# A nanobody against a UBC core domain: review of the interface

An aspartate in a surface loop was the most distinctive residue of this site, with a serine, an arginine and a threonine from the starting nanobody (VHH) gathered around it. It belongs to the target, a UBC core domain-containing protein from leotiomyceta, and lies beside a hydrophobic patch bordered by a helix bearing charged side chains. All structures and changes in binding described here came from computation, not measurement.

Target sequence: MPPMPLHVTSFKPGSLDYTSLPQLPLPPWCTPQAQRALGREMDRMQKVQGDTPLSELGWYIDFTRMDNMCQWIVELHSFDRTLPLAADMERLGVQSIVCELRFGADYPMSPPLVRVIRPRFVPFLQGGGGNVTSGGAMCLELLTSTGWLPAYQIDAVLLQVRLAISATDRPARLDARNVHKDYGVAEAFDAYKRAAVTHGWKVPEDMQKRMTF

Starting nanobody: QVQLVESGGGLVQAGGSLRLSCAVSGRTFRESAIGWFRQAPGKEREFVATISRTGGIILYADSVKGRFTISRDTAKNMVFLQMNSLKIEDTALYYCAVLRRVSFTGPPSTDSVAYWGQGTQVTVSS

Backbone model:
């Protein structure tokens, strides 16, 4: 395993306690067609992860723990140490931004819901940034019906999420008072919908079912 | 220390059924995807079936789809392979395996295995 570069935050793979995360059964909305498409992405990304230094990827999935093709747990990590986010992560002992992706019945024709589970970020109205909504959902045009393309590869989506979180014009900051508190999926969905309305983006029709497990 | 112990092999007539069992050490069972592989005389070891940690993702080799069923029992720390409609070409030494890498669409290679069991012989007669 190559040494971690000193210019990015530290990350140790395999330290996440999966028992502390939502464990969802395979939901009825996740069709066999969606599952096959997702399986192809998982196989491809597992190879990419095996062939690439983690600090260059900036995302990590423990594929051996995957039990639900339509619910992915992803750790975003190895952030540039010049970012205010990176200083917050080191100060608060946070090695990764733990994200959940929930895929719907229409995948690959529909985008995933992408949300942060932990840590909590400072909300936009309190001076935060990083394109993380007050409920933890990532609201990016590519994650809506307006901007989604079926050909998008999921690791490319994760890199776009990383870039959004790493934005320098409105830097992301971690909410130190609430860093240990998880975002819930209901607050994420509500924030996602509000952000989509604000931007005039269309919410995928299969999004509502992803809240009910 | 990881331990996998297969049982349930034997002689069976073509068209018959057999159930293989694999006892897996407790922590390894709860943390791992488990597979069955088989090796016929003179052939390479080949994938039969895999099951994810809680059973949410299951794959079968095309040659056994519809005839074999993999399952797991958390209370007993056991993985099972129910083999129905057995054919002479199913004759092989069957191995339980803990996977270091999983495949979500196609057959995993033997390079994907972290730990092998000792194997249990299945012989199908005409």

Numbering runs sequentially along each chain and follows no antibody scheme. In the starting model, the binder's CDR2 residues S52, R53 and T54 surrounded that aspartate, target D67, while binder I57 rested on the same loop. From CDR3, V102 lay against target F63 and T64, F104 covered the hydrophobic patch, and T105 met the helix carrying target G39, R40 and D43. Every mutation was made in the binder, and each candidate was built on and compared with the current lead, the best design up to that point.

## CDR3 at the helix and hydrophobic patch

The first candidate, F104N, was predicted to destabilize the complex severely. The binder's phenylalanine had nestled among target G39, M42, D43, F63, M66 and M69, with a backbone hydrogen bond to D43. With asparagine, the nanobody could not be placed reliably on the target. A small polar amide is probably a poor substitute for a ring on a surface rich in methionine and phenylalanine.

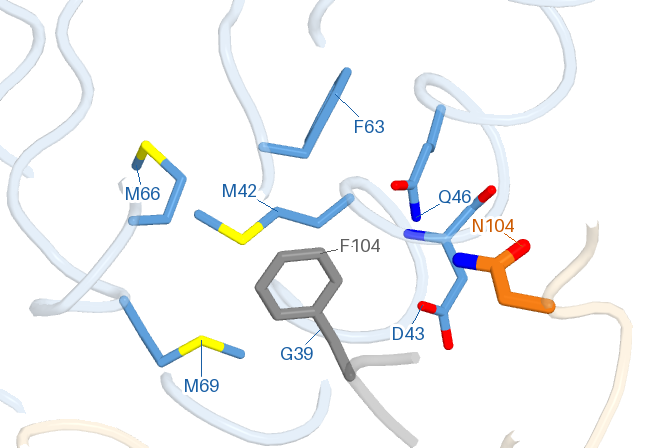
F104N laid onto the earlier design's pose, with the old side chain in gray, the new one in orange, and target G39, M42, D43, Q46, F63, M66 and M69 in blue. Here and below, any dashes link polar atoms that lie close in one sampled model; only those that persist from model to model count as bonds in the text.

One position along, T105Y outperformed the starting design in silico and became the current lead. Threonine had touched target G39 and R40 and hydrogen-bonded to D43 through its side chain. Tyrosine gave up that bond, kept the backbone bond and the packing, and extended to target R36. Binder G106 also gained a backbone hydrogen bond to D43, although binder I57, V102 and F104 each lost some packing. An aromatic ring can lie along arginine side chains, and the wider coverage of the helix may have outweighed those losses.

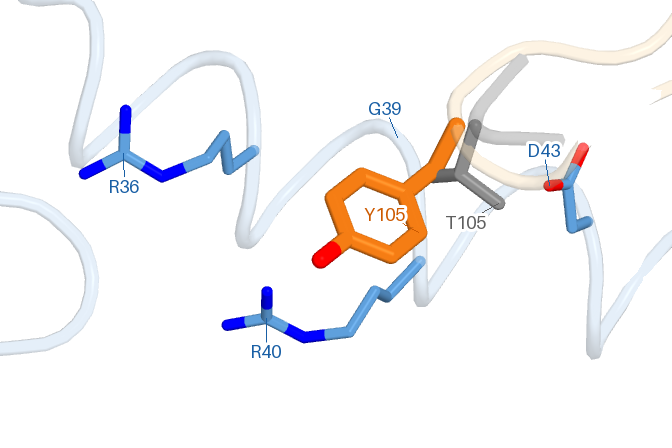
T105Y beside target R36, G39, R40 and D43.

## CDR2 and CDR3 across the site

Combining T54S and I57L in CDR2 with Y105F in CDR3 was computed to be strongly unfavorable. In the current lead, T54 hydrogen-bonded to target D67, I57 leaned on target D67 and M69, and Y105 lay along the helix. Each mutation looked conservative: one removed a methyl group, one moved a branch, and one removed a hydroxyl. Together, however, they left no dependable binding geometry, and the damage could not be assigned to any one of them.

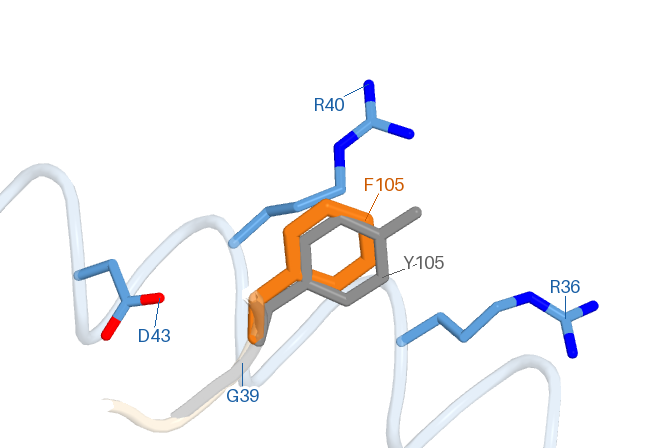
Y105F with target R36, G39, R40 and D43.

A candidate carrying S52Y, G56S and F104Y underperformed badly in silico. Before the change, binder S52 hydrogen-bonded to target D67, binder G56 grazed target L26 and D67, and F104 occupied the hydrophobic patch. The new model was too uncertain for its contacts to be read. Extra bulk in CDR2 and a hydroxyl pushed toward nonpolar residues were both plausible causes, but this candidate could not separate them.

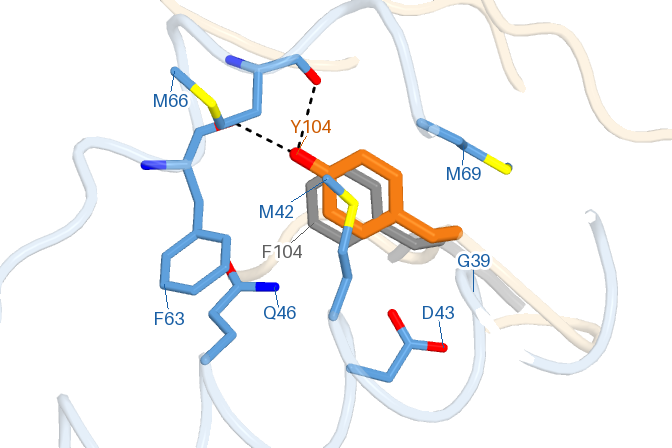
F104Y among target G39, M42, D43, Q46, F63, M66 and M69.

On its own, F104I was predicted to destabilize the complex by a wide margin. No credible pose replaced the one in which the ring had met target G39, M42, F63, M66 and M69. Isoleucine is nonpolar, but it is shorter and branches close to the backbone. Read alongside F104N, this suggested that the patch needed the reach and flat shape of phenylalanine as well as its hydrophobicity.

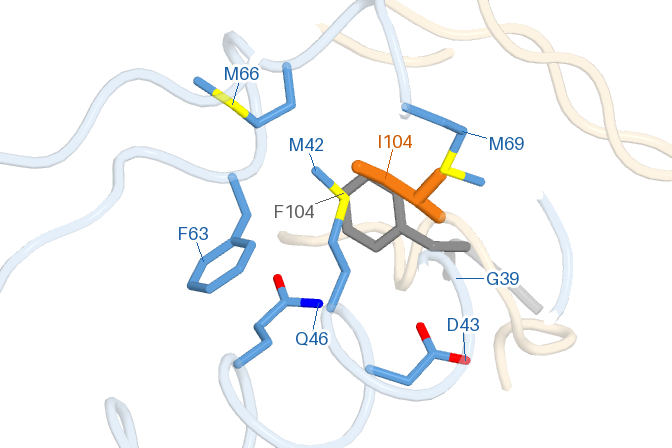
F104I superimposed on the earlier design's pose, with target G39, M42, D43, Q46, F63, M66 and M69.

The neighboring CDR3 mutation S103K was computed to be unfavorable. Serine had only brushed target D43, whereas lysine lay against it and formed a salt bridge, and binder F104 regained its packing there. Across the site, though, binder S52 lost its hydrogen bond to target D67, and binder R53 lost both its backbone bond and its salt bridge to that residue. The new charge pair apparently cost more at one aspartate than it earned at the other.

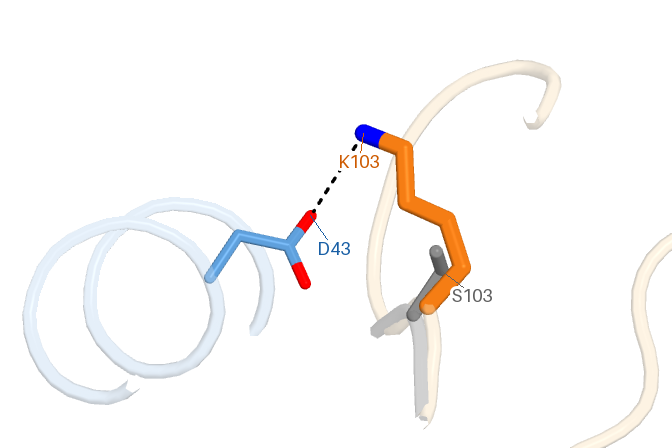
S103K next to target D43.

## CDR1 and the charged residues of the site

In CDR1, S32T left predicted binding essentially unchanged and was not carried forward. Neither serine nor threonine made a lasting contact with the target in this setting. A hydrogen bond appeared elsewhere, between binder Y105 and target R40, but brought no evident benefit.

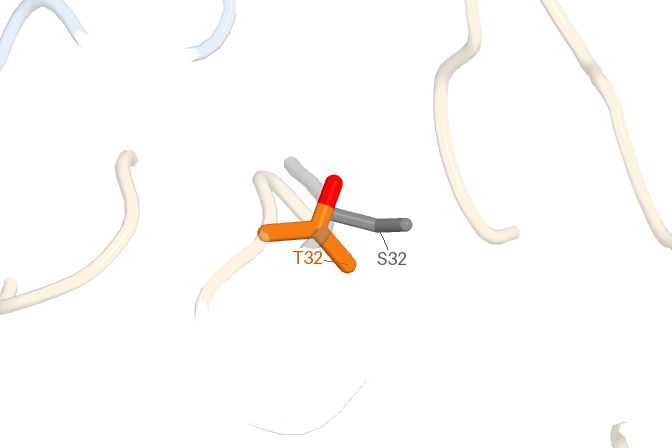
S32T, with no target residue near enough to be drawn.

Together, S52K and R53E in CDR2 and S103N in CDR3 were predicted to destabilize the complex greatly. Binder S52 and R53 had held target D67 through hydrogen bonding and a salt bridge, while S103 sat at the fringe of target D43. R53 also lay near the like charge of target R65, so glutamate might have relieved one repulsion while creating another with D67. That reading remained tentative, because the candidate had no trustworthy pose and the charge reversal was not tested alone.

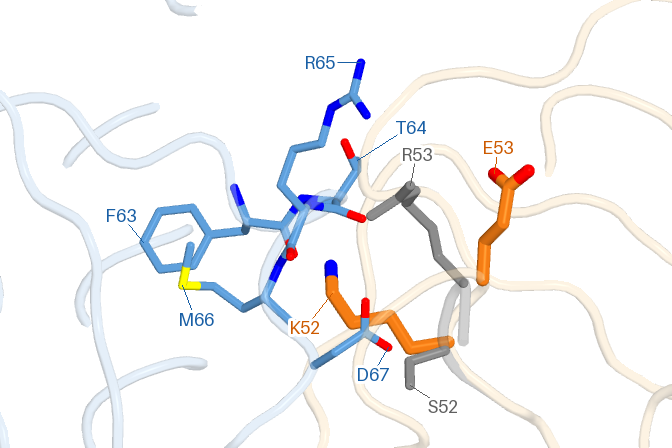
R53E and S52K laid onto the earlier design's pose, with target F63, T64, R65, M66 and D67.

Back in CDR3, Y105H performed about as well as the current lead in silico, and tyrosine stayed. Histidine reproduced the packing against target R36, G39 and R40, along with the backbone hydrogen bond to D43. This suggested that a ring reaching along the helix mattered more than the tyrosine hydroxyl in particular.

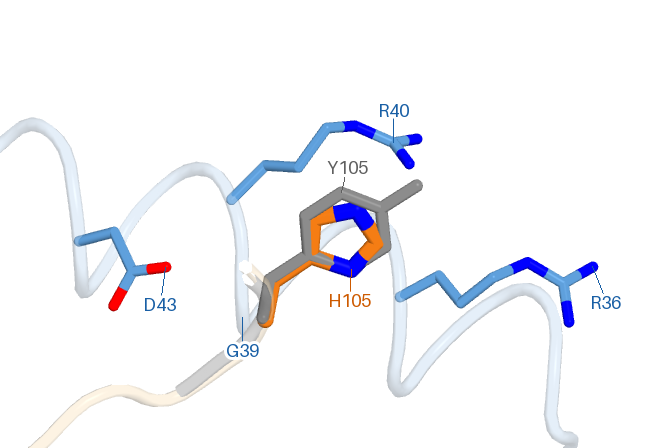
Y105H alongside target R36, G39, R40 and D43.

## CDR2 at the target's D67 loop

S52R underperformed the current lead in silico. In place of serine's hydrogen bond to target D67, arginine made a salt bridge with it and a hydrogen bond to the backbone of target M66, and binder V102 regained contact with target F63. Yet binder R53 and T54 lost their backbone bonds to D67, and F104 no longer rested on target M69. The long side chain probably disturbed the close fit that serine allowed. As with S103K, a new salt bridge came at the expense of existing contacts.

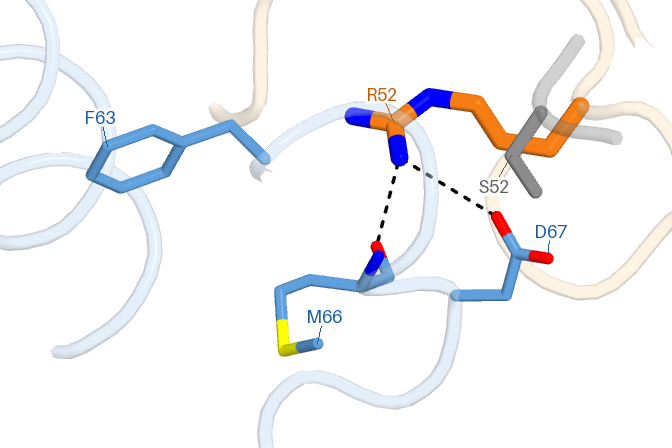
S52R with target F63, M66 and D67.

Further along CDR2, G55Y was computed to be highly unfavorable. Glycine had made only glancing contact with target D67, and the tyrosine variant settled into no reliable arrangement with the target. Glycine permits backbone angles that other residues adopt poorly, so its role may have been to shape the binder's loop.

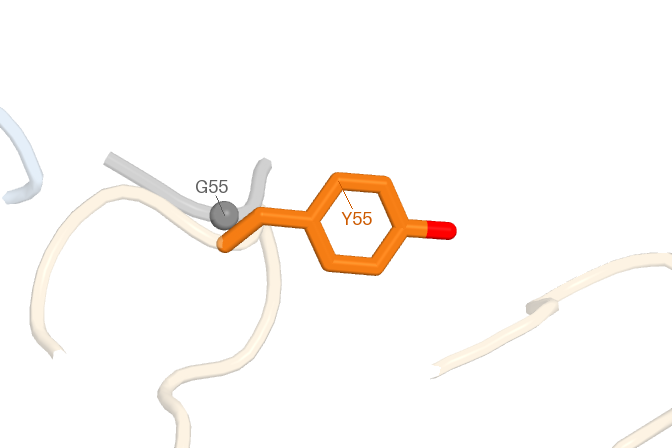
G55Y, with no target residue within drawing range.

A smaller side chain at the same position, G55S, was predicted to destabilize the complex, though less severely than tyrosine. Serine skimmed target D67 much as glycine had, and binder F104 picked up packing against target D43. These contacts did not explain the loss. Both results were consistent with a turn that preferred glycine and tolerated bulk least.

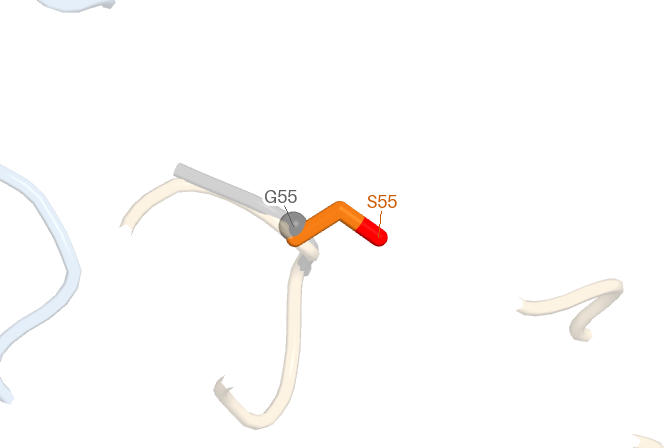
G55S, shown without target residues because none lies close enough.

## The hydrophobic patch and its rim

With F104K in CDR3, the candidate underperformed the current lead by a large margin in silico. The mutation swapped the ring that had covered target M42, F63, M66 and M69 for a flexible, charged chain, and no convincing bound model emerged. Target D43 was close enough to suggest a salt bridge, but placing a charge on this nonpolar patch was probably too costly. Polar, aliphatic and charged replacements had now all fallen far short of phenylalanine.

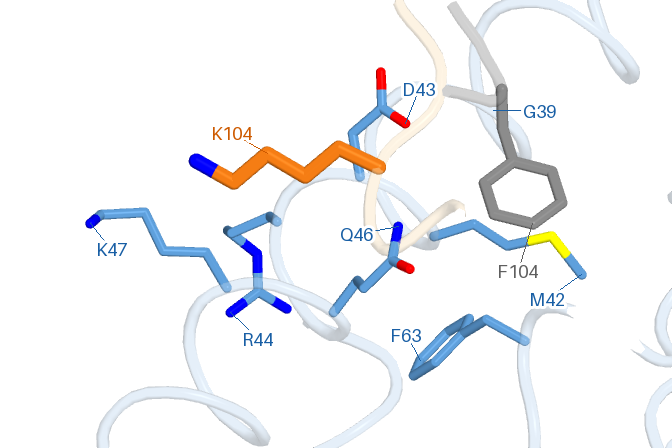
F104K overlaid on the earlier design's pose, with target G39, M42, D43, R44, Q46, K47 and F63.

The CDR1 mutation A33F was predicted to stabilize the complex, and it joined T105Y in the current lead. Alanine had made no consistent contact, whereas phenylalanine reached target T64. CDR2 also gained packing, with binder S52 against target D67 and binder I57 against target M66 and N68. The ring seemed to fill unused space at the rim while supporting the neighboring contacts.

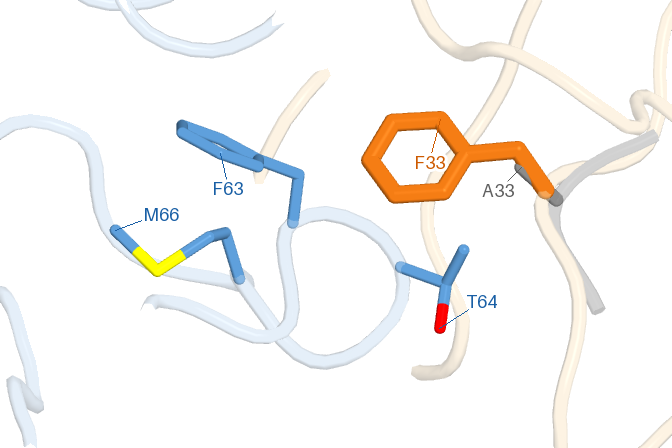
A33F near target F63, T64 and M66.

T28I and S32T in CDR1, combined with D111E in CDR3, were computed to be favorable, and all three were carried forward. Binder T32 now rested against target T64, while positions 28 and 111 had no steady contact before or after. S32T alone had been neutral when residue 33 was alanine, so F33 may have helped position the threonine. No candidate isolated that effect, however, and the other two mutations could have contributed indirectly.

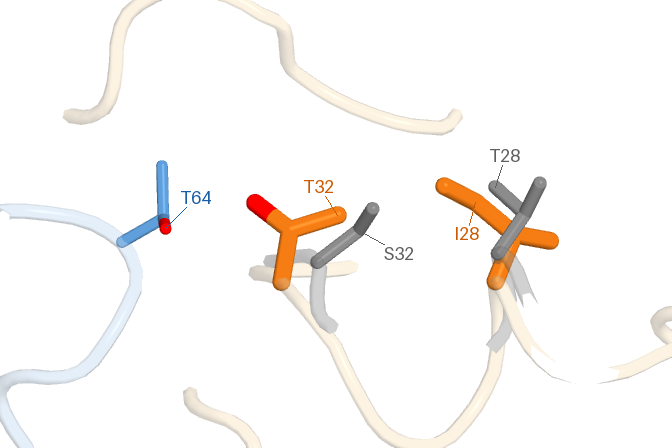
S32T and T28I with target T64.

On the helix side of the interface, Y105S underperformed in silico and was set aside. Serine kept the contacts with target G39 and R40 and the backbone bond to D43, and it restored a side-chain hydrogen bond to D43. Binder F104 regained packing there too, but the contact with target R36 disappeared. The pattern echoed the original threonine and supported the inference that a ring spanning the helix was worth more than a short hydroxyl side chain bonded to D43.

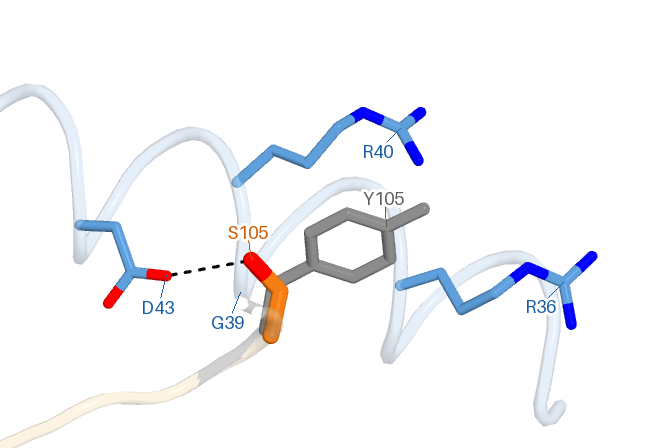
Y105S beside target R36, G39, R40 and D43.

## The whole interface

The best design carried T28I, S32T, A33F, T105Y and D111E. It far outperformed the starting nanobody in silico, and its interface was predicted with confidence.

Final nanobody: QVQLVESGGGLVQAGGSLRLSCAVSGRIFRETFIGWFRQAPGKEREFVATISRTGGIILYADSVKGRFTISRDTAKNMVFLQMNSLKIEDTALYYCAVLRRVSFYGPPSTESVAYWGQGTQVTVSS

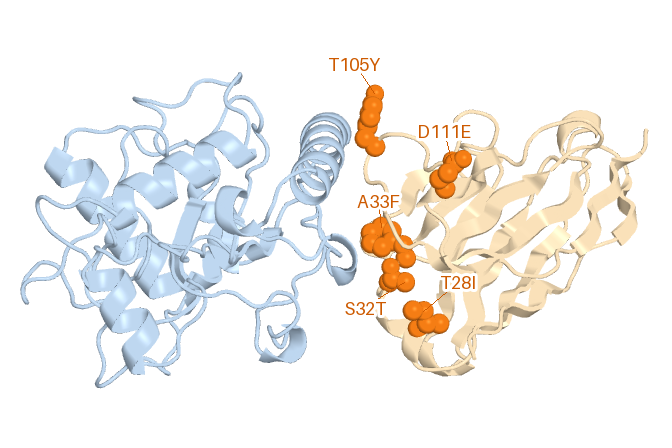
The whole final complex, with the target in pale blue, the binder in pale orange, and side chains that differ from the start as orange spheres.

In CDR3, the predictions favored phenylalanine at binder position 104, seated on target M42, F63, M66 and M69 and flanked by V102 against target F63 and T64. At position 105 they favored tyrosine or histidine, rings that reached target R36 while preserving the backbone bond to D43. In CDR1, they favored phenylalanine at position 33 against target T64, with T32 a plausible but unproven partner.

In CDR2, they favored the original arrangement around target D67: hydroxyl side chains at S52 and T54, a salt bridge from R53, glycine at position 55 and nonpolar packing from I57. The evidence was firmest for S52 and G55, since the others were changed only in combination. The changes to avoid were replacing F104, shrinking position 105 to a small hydroxyl residue, adding a side chain at 55, and introducing long cations at 52 or 103, whose new salt bridges came with the loss of existing bonds to D67. Overall, the predictions favored added packing at the rim, with the central phenylalanine and the hydrogen bonds around target D67 left intact.